# Fitting a Minibinder to a Nitrosopumilus Output Domain

The surface this binder covers is largely helical, mixing nonpolar side chains with glutamates, threonines and a histidine. It belongs to the Nitrosopumilus output domain-containing protein. All structures and binding effects here are computed, and none has been tested experimentally.

Target sequence: MDEYKIKNLNADETYRELVATVIEHVLLGISVDSLEIVNKKLKEDHSITTSEIFDHPESLKSVLISLYGNSYDSILNKIKNIFDTSISQNSISDFVSVLER

Starting minibinder, 93 residues: MRERLRREARRAVEAVERYFRERDYRNAYIYLFRAVIYLILLNGFSSEEEALELFAGIRRFIRRAARRERVSAEEEEEFREYIRRLRELVDAL

Folding the sequences together gives this model.
């Protein structure tokens, strides 16, 4: 669809690091090994690193469903709780909406 | 104005300080992440370069610490420096 949504030319490197940090935070809350396992599968199946997750929400969703199945909704809720909807009218809300589909 | 997020950022830094004194490093670094997240959401860093450098340092530190049961004296000092830096940023909000 049309992208009147290029809001910033250089993309928000801070937002990329923010999203990577939030995902790492959530996964470490599950277990130390969860972060390593997810990062490995992102690299193996999708050729992306954790810093690239912001640009590839579909890849993150696919990996998390593959690894956690029915627990995916719990992980998604933890991510959503950090990205409080009171401040999400931006690229972050677009990222979260892909995870919710 | 985002007063709730300011309160949350202050609470997160206070939690880091408390858990660090108690040597509860797992909880200390969880709240360290949370403080950093809130500062970004509040636009509390002076530059994007500062934010990226701080994120990279904290992530590298936590990845080392999360896999070990012990924290060296050098790692404790590094943690104190991150806490001090974050306290300064939160106090400036």
């Amino acid at each position: 669809m049309d992208e009147y949504k290029i809001k910033n030319l250089n993309a928000d490197e801070t937002y990329r690091e923010l999203v990577a940090t939030v995902i790492e935070h959530v996964l470490l809350g599950i277990s130390v090994d969860s972060l390593e396992i997810v990062n490995k599968k992102l690299k193996e199946d999708h050729s992306i690193t954790t810093s690239e997750i912001f640009d590839h929400p579909e890849s993150l969703k696919s990996v998390l469903i593959s690894l956690y199945g029915n627990s995916y909704d719990s992980i998604l809720n933890k991510i959503k709780n950090i990205f409080d909807t009171s401040i999400s009218q931006n690229s972050i809300s677009d990222f979260v909406s892909v995870l919710e589909r | 104005m985002r007063e709730r997020l300011r309160r949350e950022a202050r609470r997160a830094v206070e939690a880091v300080e408390r858990y660090f004194r108690e040597r509860d490093y797992r909880n200390a670094y969880i709240y360290l992440f949370r403080a950093v997240i809130y500062l970004i959401l509040l636009n509390g860093f002076s530059s994007e370069e500062e934010a990226l450098e701080l994120f990279a340092g904290i992530r590298r530190f936590i990845r080392r610490a999360a896999r070990r049961e012990r924290v060296s004296a050098e790692e404790e000092e590094e943690f104190r420096e991150y806490i001090r830096r974050l306290r300064e940023l939160v106090d400036a909000l």

Each step alters the baseline, the best design so far. Target residues are identified as such; all others belong to the binder.

## The faces of binder helices 2 and 3

Problem 1. Ile30 grazes target His25, and Phe55 rests against target Glu17 and Leu18. Is Ile30Val/Phe55His predicted to bind more tightly or loosely than the starting baseline?

Solution. More loosely, with no reliable bound arrangement. Polar histidine may suit the target leucine poorly, but either substitution could be responsible.

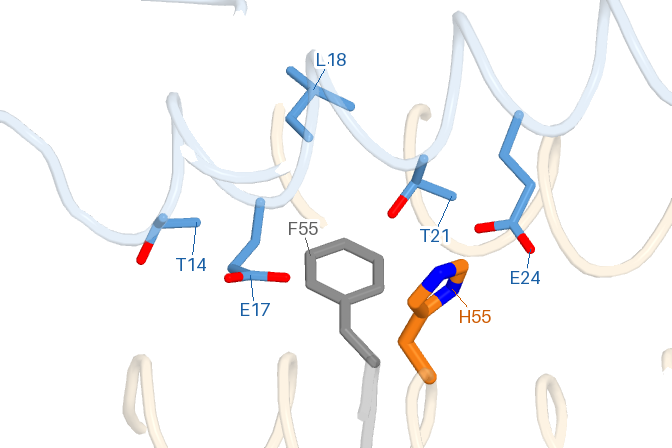
Phe55His overlaid on the baseline pose, with the old side chain gray, the new one orange, and target residues including Glu17 and Leu18 blue. Each close-up shows one of several predicted models, with close polar atoms joined by dashes; a bond that most other predictions lack is treated as absent in the text.

Problem 2. Ile40 and Phe55 both touch target Leu18. What effect does Ile40Val/Phe55His have on computed affinity?

Solution. Computed affinity decreases, and placement is again uncertain. Suspicion falls on the shared histidine, although it is never tested alone.

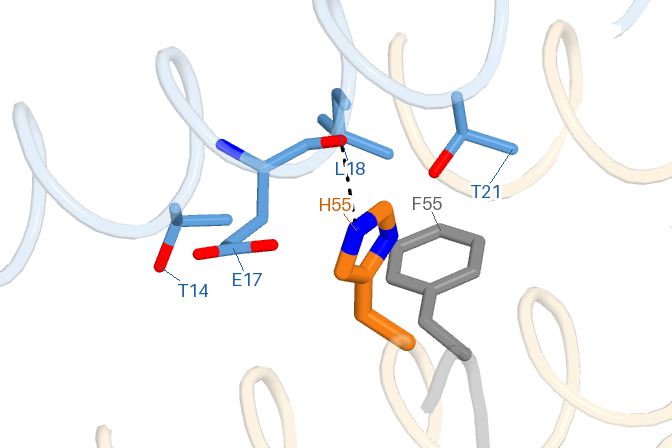
Phe55His beside target Thr14, Glu17, Leu18 and Thr21.

Problem 3. Phe33 lies against target Thr21, Glu24, His25 and Leu28, while loop residue Glu69 makes no lasting contact. Does Phe33Tyr/Glu69Arg weaken the modelled interaction?

Solution. No, the modelled interaction tightens, and both substitutions enter the baseline. Tyr33 touches target Thr21 and His25; Arg69 has no steady partner. A hydroxyl may suit this partly polar patch, or added positive charge may complement the acidic target.

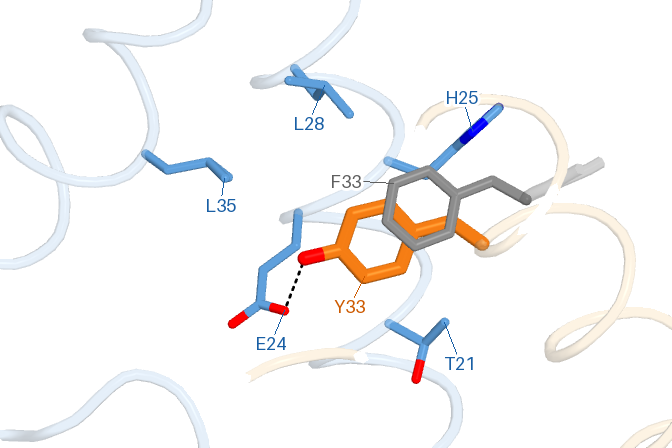
Phe33Tyr beside target Thr21, Glu24, His25 and Leu28.

Problem 4. On helix 2, Arg34 brushes target Ile82 and Ile37 meets target Leu18. Is Arg34Ala/Ile37Met expected to increase affinity?

Solution. No, a decrease is expected. The binder shifts, both new residues touch target Ser86, and Met37 also reaches target Leu18, Phe83 and Ile92. These contacts may not repay the loss of a charge and a more rigid side chain.

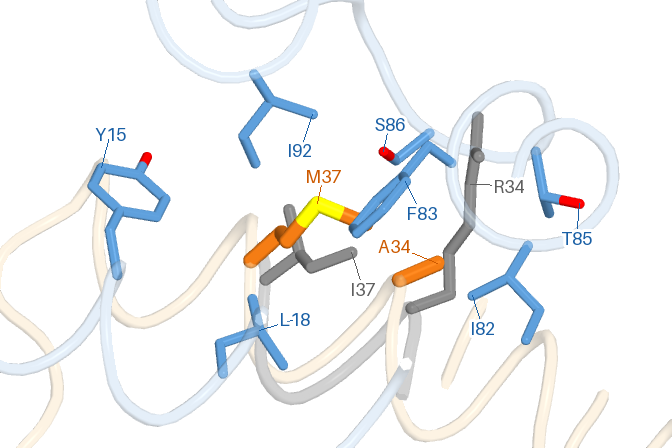
Arg34Ala/Ile37Met near target Leu18, Ile82, Phe83, Ser86 and Ile92.

Problem 5. Arg67, on helix 3, skims target Val32. Following Arg67Ile, how does predicted binding compare with the baseline?

Solution. It is predicted to be worse, although Ile67 settles against target Val32. The contacts do not explain this; losing positive charge might.

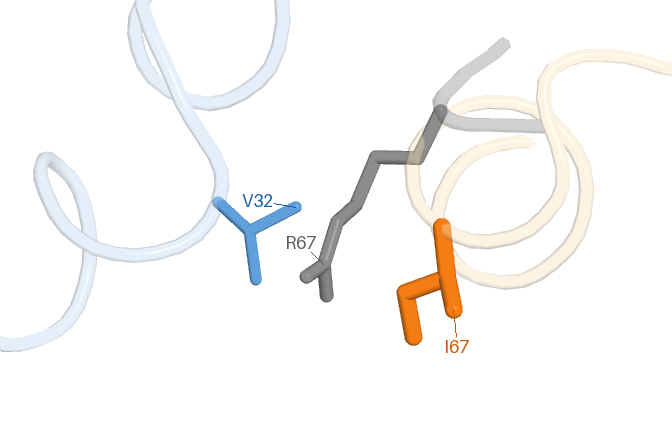
Arg67Ile beside target Val32.

Problem 6. Phe55 now leans on target Glu17. What does Phe55Val do to predicted affinity?

Solution. It raises predicted affinity and joins the baseline. Val55 touches target Glu17 and Leu18, while Arg59 gains a hydrogen bond to target Ser51. A smaller side chain that stays nonpolar probably lets helix 3 sit better.

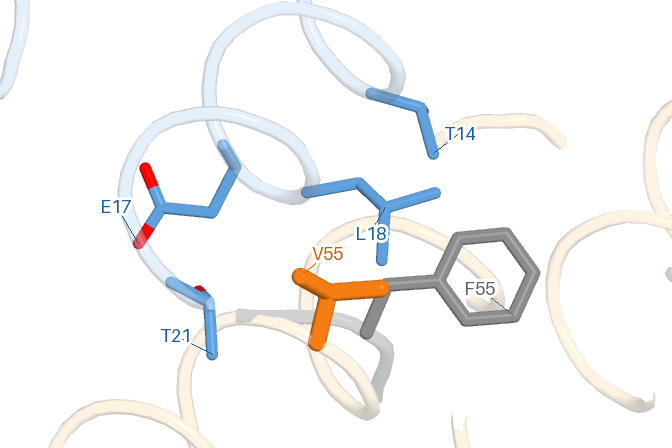
Phe55Val beside target Thr14, Glu17, Leu18 and Thr21.

## Along the target's glutamate-bearing helix

Problem 7. Ile40 sits against target Thr14 and Tyr15. Is Ile40Ala modelled as a tighter or looser binder?

Solution. Far looser in the model. The binder shifts, Ala40 meets target Leu18, and Tyr29, Ile30 and Tyr33 each lose packing. Isoleucine's bulk seems to hold helix 2 in register.

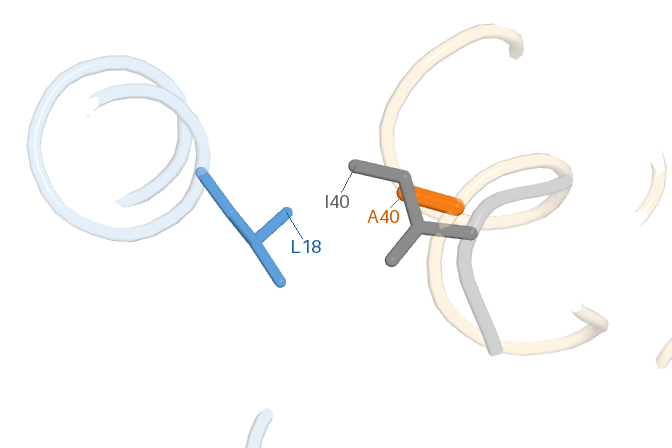
Ile40Ala beside target Leu18.

Problem 8. Arg59 forms salt bridges with target Glu17 and Glu24, touches target Thr21 and hydrogen-bonds to target Ser51. How does Arg59Met affect computed affinity?

Solution. Computed affinity falls sharply, and no dependable pose emerges. Methionine is long but uncharged and cannot donate hydrogen bonds, so the polar network is probably what matters.

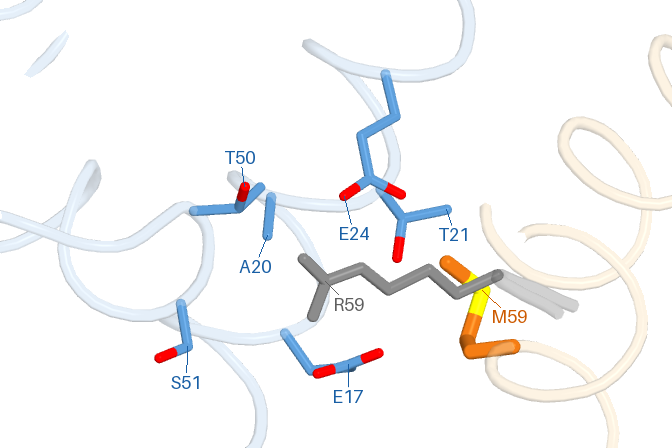
Arg59Met among target Glu17, Thr21, Glu24 and Ser51.

Problem 9. Leu52, on helix 3, lies across target Glu13 and Glu17. Does Leu52Phe weaken the predicted interaction?

Solution. No, the prediction is essentially unchanged, and the baseline keeps leucine. Phe52 covers the same glutamates, and Arg59 adds a hydrogen bond to target Thr50. The site apparently accommodates a ring without rewarding it.

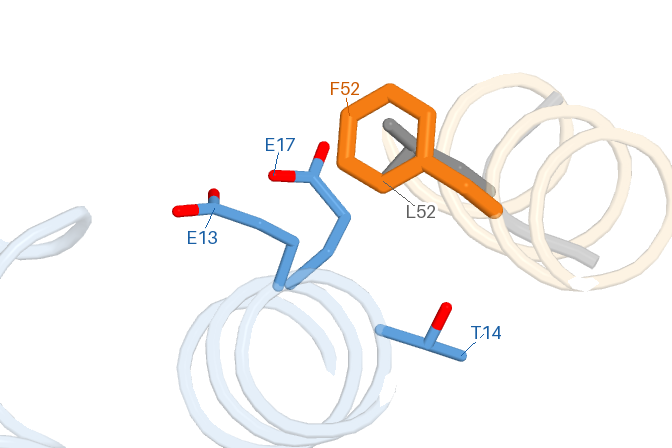
Leu52Phe beside target Glu13, Thr14 and Glu17.

## The target loop and the central patch

Problem 10. Leu41 touches target Asn90 in a loop, and Arg63 pairs with target Glu24. Is Leu41Gln/Arg63Lys expected to increase affinity?

Solution. Yes, an increase is expected, and both substitutions are carried forward. Gln41 hydrogen-bonds to target Ser88, Lys63 keeps the salt bridge, and Arg34 gains hydrogen bonds to target Asn81 and the backbone of target Ile82. An amide plausibly suits this polar loop, though its contribution is not isolated.

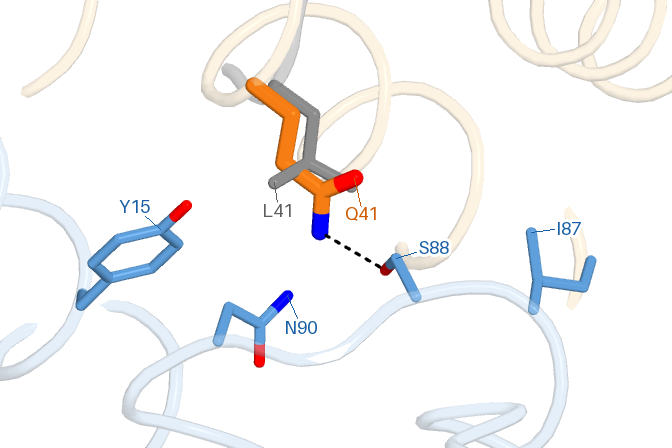
Leu41Gln near target Tyr15, Ile87, Ser88 and Asn90.

Problem 11. Tyr33 now nestles among target Leu18, Thr21, Val22, His25 and Ile82, hydrogen-bonding to the histidine. Arg59 bridges target Glu17 and Glu24. How does Tyr33His/Arg59Asn compare with the baseline in predicted binding?

Solution. It is predicted to bind far worse and cannot be placed reliably. Histidine probably fills less of the patch, while short, neutral asparagine cannot replace the salt bridges.

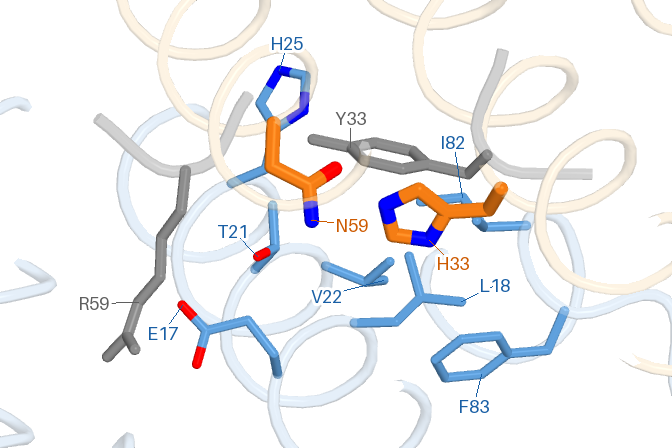
Tyr33His/Arg59Asn overlaid on the baseline pose near target Glu17, Leu18, Thr21 and His25.

Problem 12. On helix 3, Glu48 touches target Asn10 and Lys63 pairs with target Glu24. What does Glu48Ala/Lys63Ile do to modelled affinity?

Solution. It lowers modelled affinity. Both positions keep their neighbours, and Gln41 gains a hydrogen bond to target Asn90. However, Ile63 offers only packing in place of a salt bridge, a likely cost.

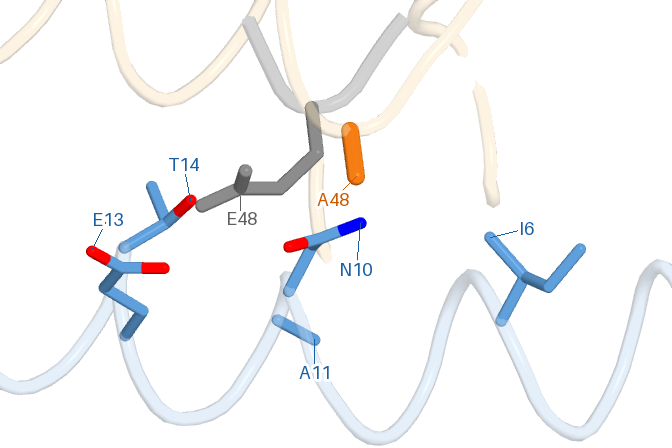
Glu48Ala near target Asn10, Ala11, Glu13 and Thr14.

Problem 13. Gln41 hydrogen-bonds to target Ser88, and Ile62 contacts target Thr21 and His25. Is Gln41Lys/Ile62Leu predicted to be a tighter or looser binder?

Solution. Much looser, by prediction. Lys41 merely grazes target Ser88 and Gln89, Leu62 retains only target His25, and Val36 leaves target Leu18. Both the lost hydrogen bond and the altered branching may contribute.

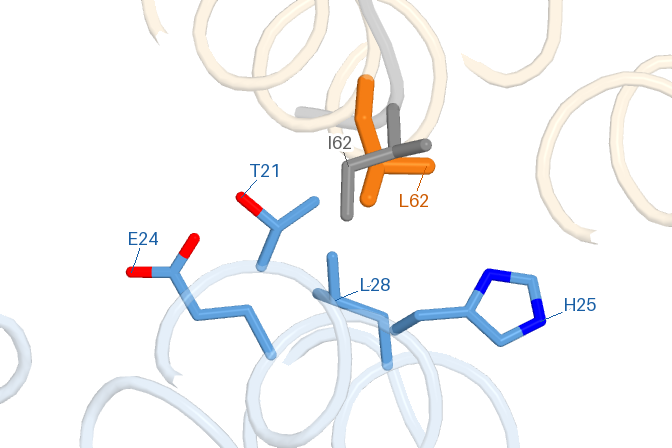
Ile62Leu beside target Thr21, Glu24, His25 and Leu28.

Problem 14. Ile30 rests on target Ile82, and Glu48 on target Asn10. What effect does Ile30Thr/Glu48Trp have on computed affinity?

Solution. Computed affinity decreases greatly. Thr30 keeps its partner and Trp48 spreads over target Asn10, Ala11, Thr14 and Tyr15, but Tyr33, Arg34 and Ile40 lose contacts. The large ring may crowd helix 2, and threonine may suit its nonpolar neighbour less well.

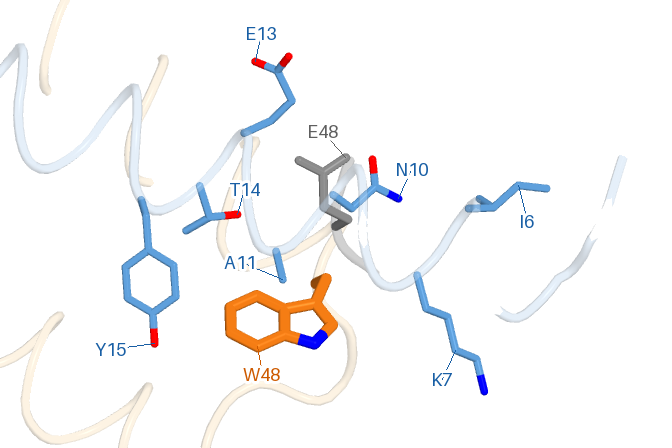
Glu48Trp near target Asn10, Ala11, Thr14 and Tyr15.

Problem 15. Tyr33 occupies the patch around target Val22 and His25, while Gln41 bonds to target Ser88. Does Tyr33Arg/Gln41Met weaken the modelled interaction?

Solution. Yes, the modelled interaction weakens greatly. In a different pose, Arg33 pairs with target Glu24 and touches target His25, while Met41 brushes target Asn81 and Thr85. The new salt bridge apparently cannot replace what the ring and amide supply.

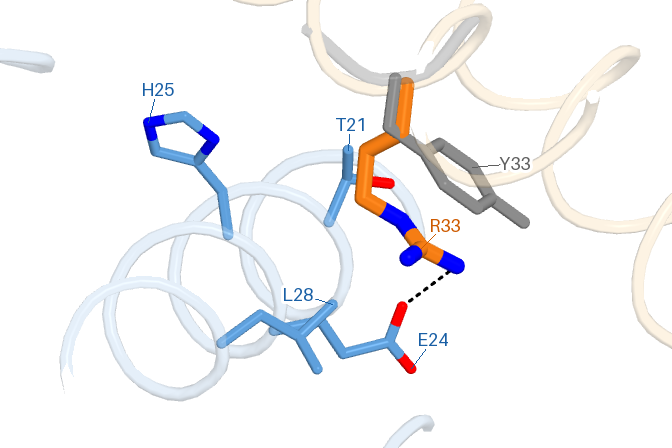
Tyr33Arg beside target Thr21, Glu24, His25 and Leu28.

## The nonpolar core and its rim

Problem 16. Ile37 fits among target Leu18, Phe83 and Ile92, and Ala56 just reaches target Glu17. Is Ile37Phe/Ala56Tyr expected to increase affinity?

Solution. No, a decrease is expected. Phe37 adds target Tyr15, Val19 and Val22 to its neighbours, Tyr56 leans on target Glu17, and Arg34 loses its hydrogen bond to target Asn81. The rings may overfill the interface, though the contacts leave this unsettled.

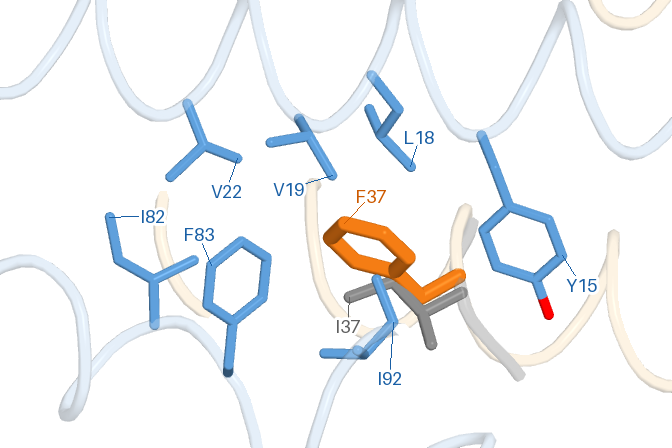
Ile37Phe among target Tyr15, Leu18, Val22, Phe83 and Ile92.

Problem 17. Tyr29 touches target His25, and Val55 meets target Glu17 and Leu18. Following Tyr29Lys/Val55Phe, how does predicted binding compare with the baseline?

Solution. Predicted binding is far worse, with no trustworthy placement. Restoring phenylalanine reverses step 6 and probably hurts; removing the ring at position 29 may add to the loss.

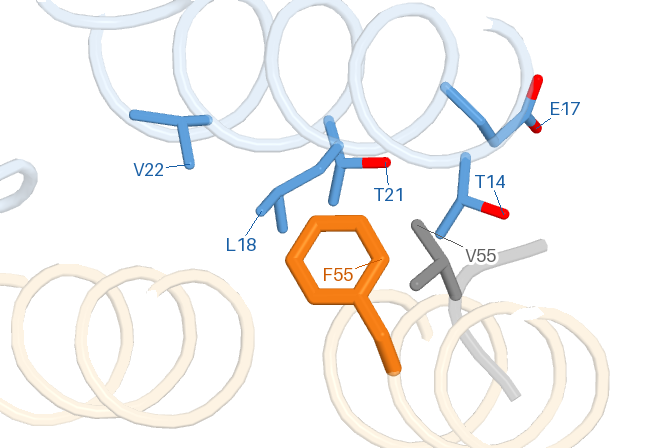
Val55Phe overlaid on the baseline pose near target Glu17, Leu18 and Thr21.

Problem 18. Loop residue Phe45 has no steady target partner, while Glu48 touches target Asn10. What does Phe45Tyr/Glu48Gln do to computed affinity?

Solution. It lowers computed affinity. Neither new residue holds a target contact, the binder shifts, and Tyr29, Ile30 and Tyr33 lose packing. Why such mild substitutions move the binder is unclear.

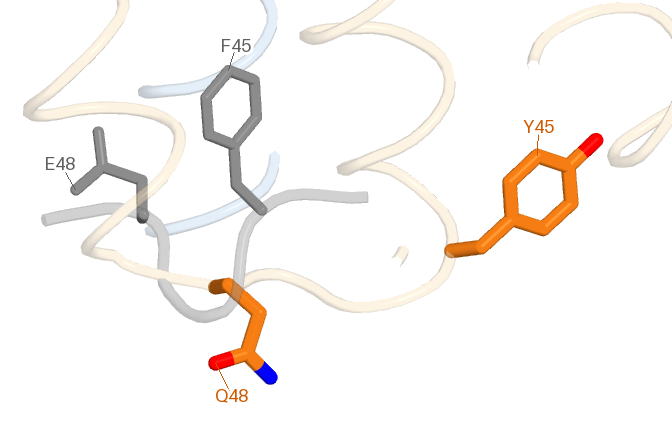
Phe45Tyr/Glu48Gln, with no target residue close enough to be drawn.

Problem 19. Glu48 meets target Asn10, and Ile62 lies against target Thr21 and His25. Is Glu48Asp/Ile62Ala modelled as a tighter or looser binder?

Solution. Far looser in the model. Asp48 touches target Ala11 and hydrogen-bonds through its backbone to target Thr14. Ala62 loses steady contact, Tyr33 and Val36 leave target Leu18, and Tyr33 loses its hydrogen bond to target His25. Removing isoleucine may undermine the central packing, though Asp48 could share the blame.

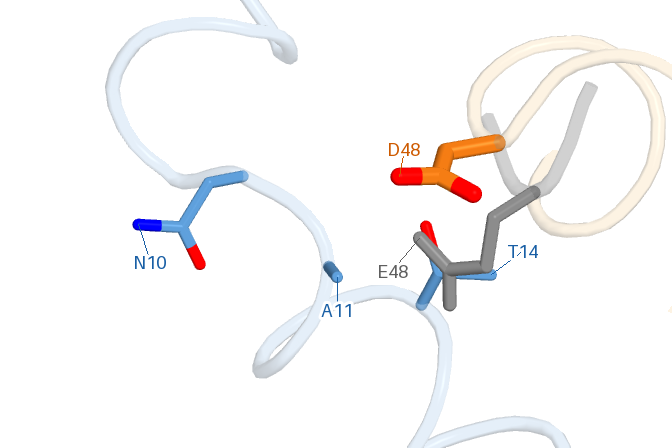
Glu48Asp near target Asn10, Ala11 and Thr14.

## The whole interface

The best design comes from step 10 and carries Phe33Tyr/Leu41Gln/Phe55Val/Arg63Lys/Glu69Arg. It is predicted to bind far better than the starting design.

Final sequence: MRERLRREARRAVEAVERYFRERDYRNAYIYLYRAVIYLIQLNGFSSEEEALELVAGIRRFIKRAARRRRVSAEEEEEFREYIRRLRELVDAL

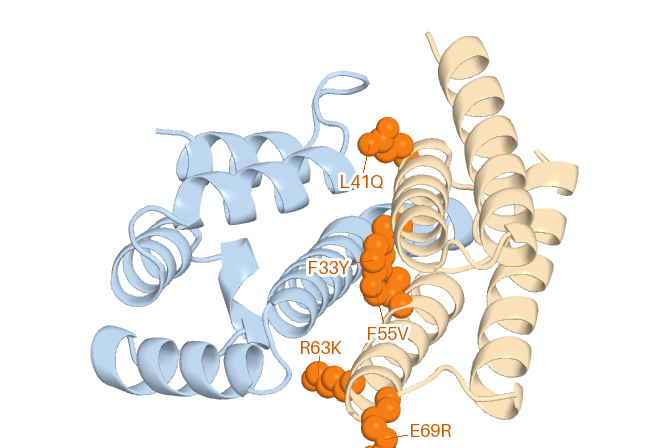
The final complex, with the target pale blue, the binder pale orange and side chains that differ from the start as orange spheres.

The predictions favor a closely fitted core over target Leu18, Thr21 and His25: tyrosine at binder position 33, a compact nonpolar valine at 55, and branched isoleucines at 37 and 62, with Ile40 alongside on target Thr14 and Tyr15. Around it, they favor arginine at 59 between target Glu17 and Glu24, a positive side chain at 63, and hydrogen-bonding groups at 34 and 41 facing target Asn81 and Ser88. Single substitutions support the choices at 40, 55 and 59, as well as keeping Arg67; the others rest on paired changes and modelled contacts.

The predictions argue against removing positive charge from helix 3, trimming packed isoleucines to alanine, or adding rings simply to touch more surface. Position 52 tolerates phenylalanine, but at 55 this target is predicted to prefer the smaller side chain.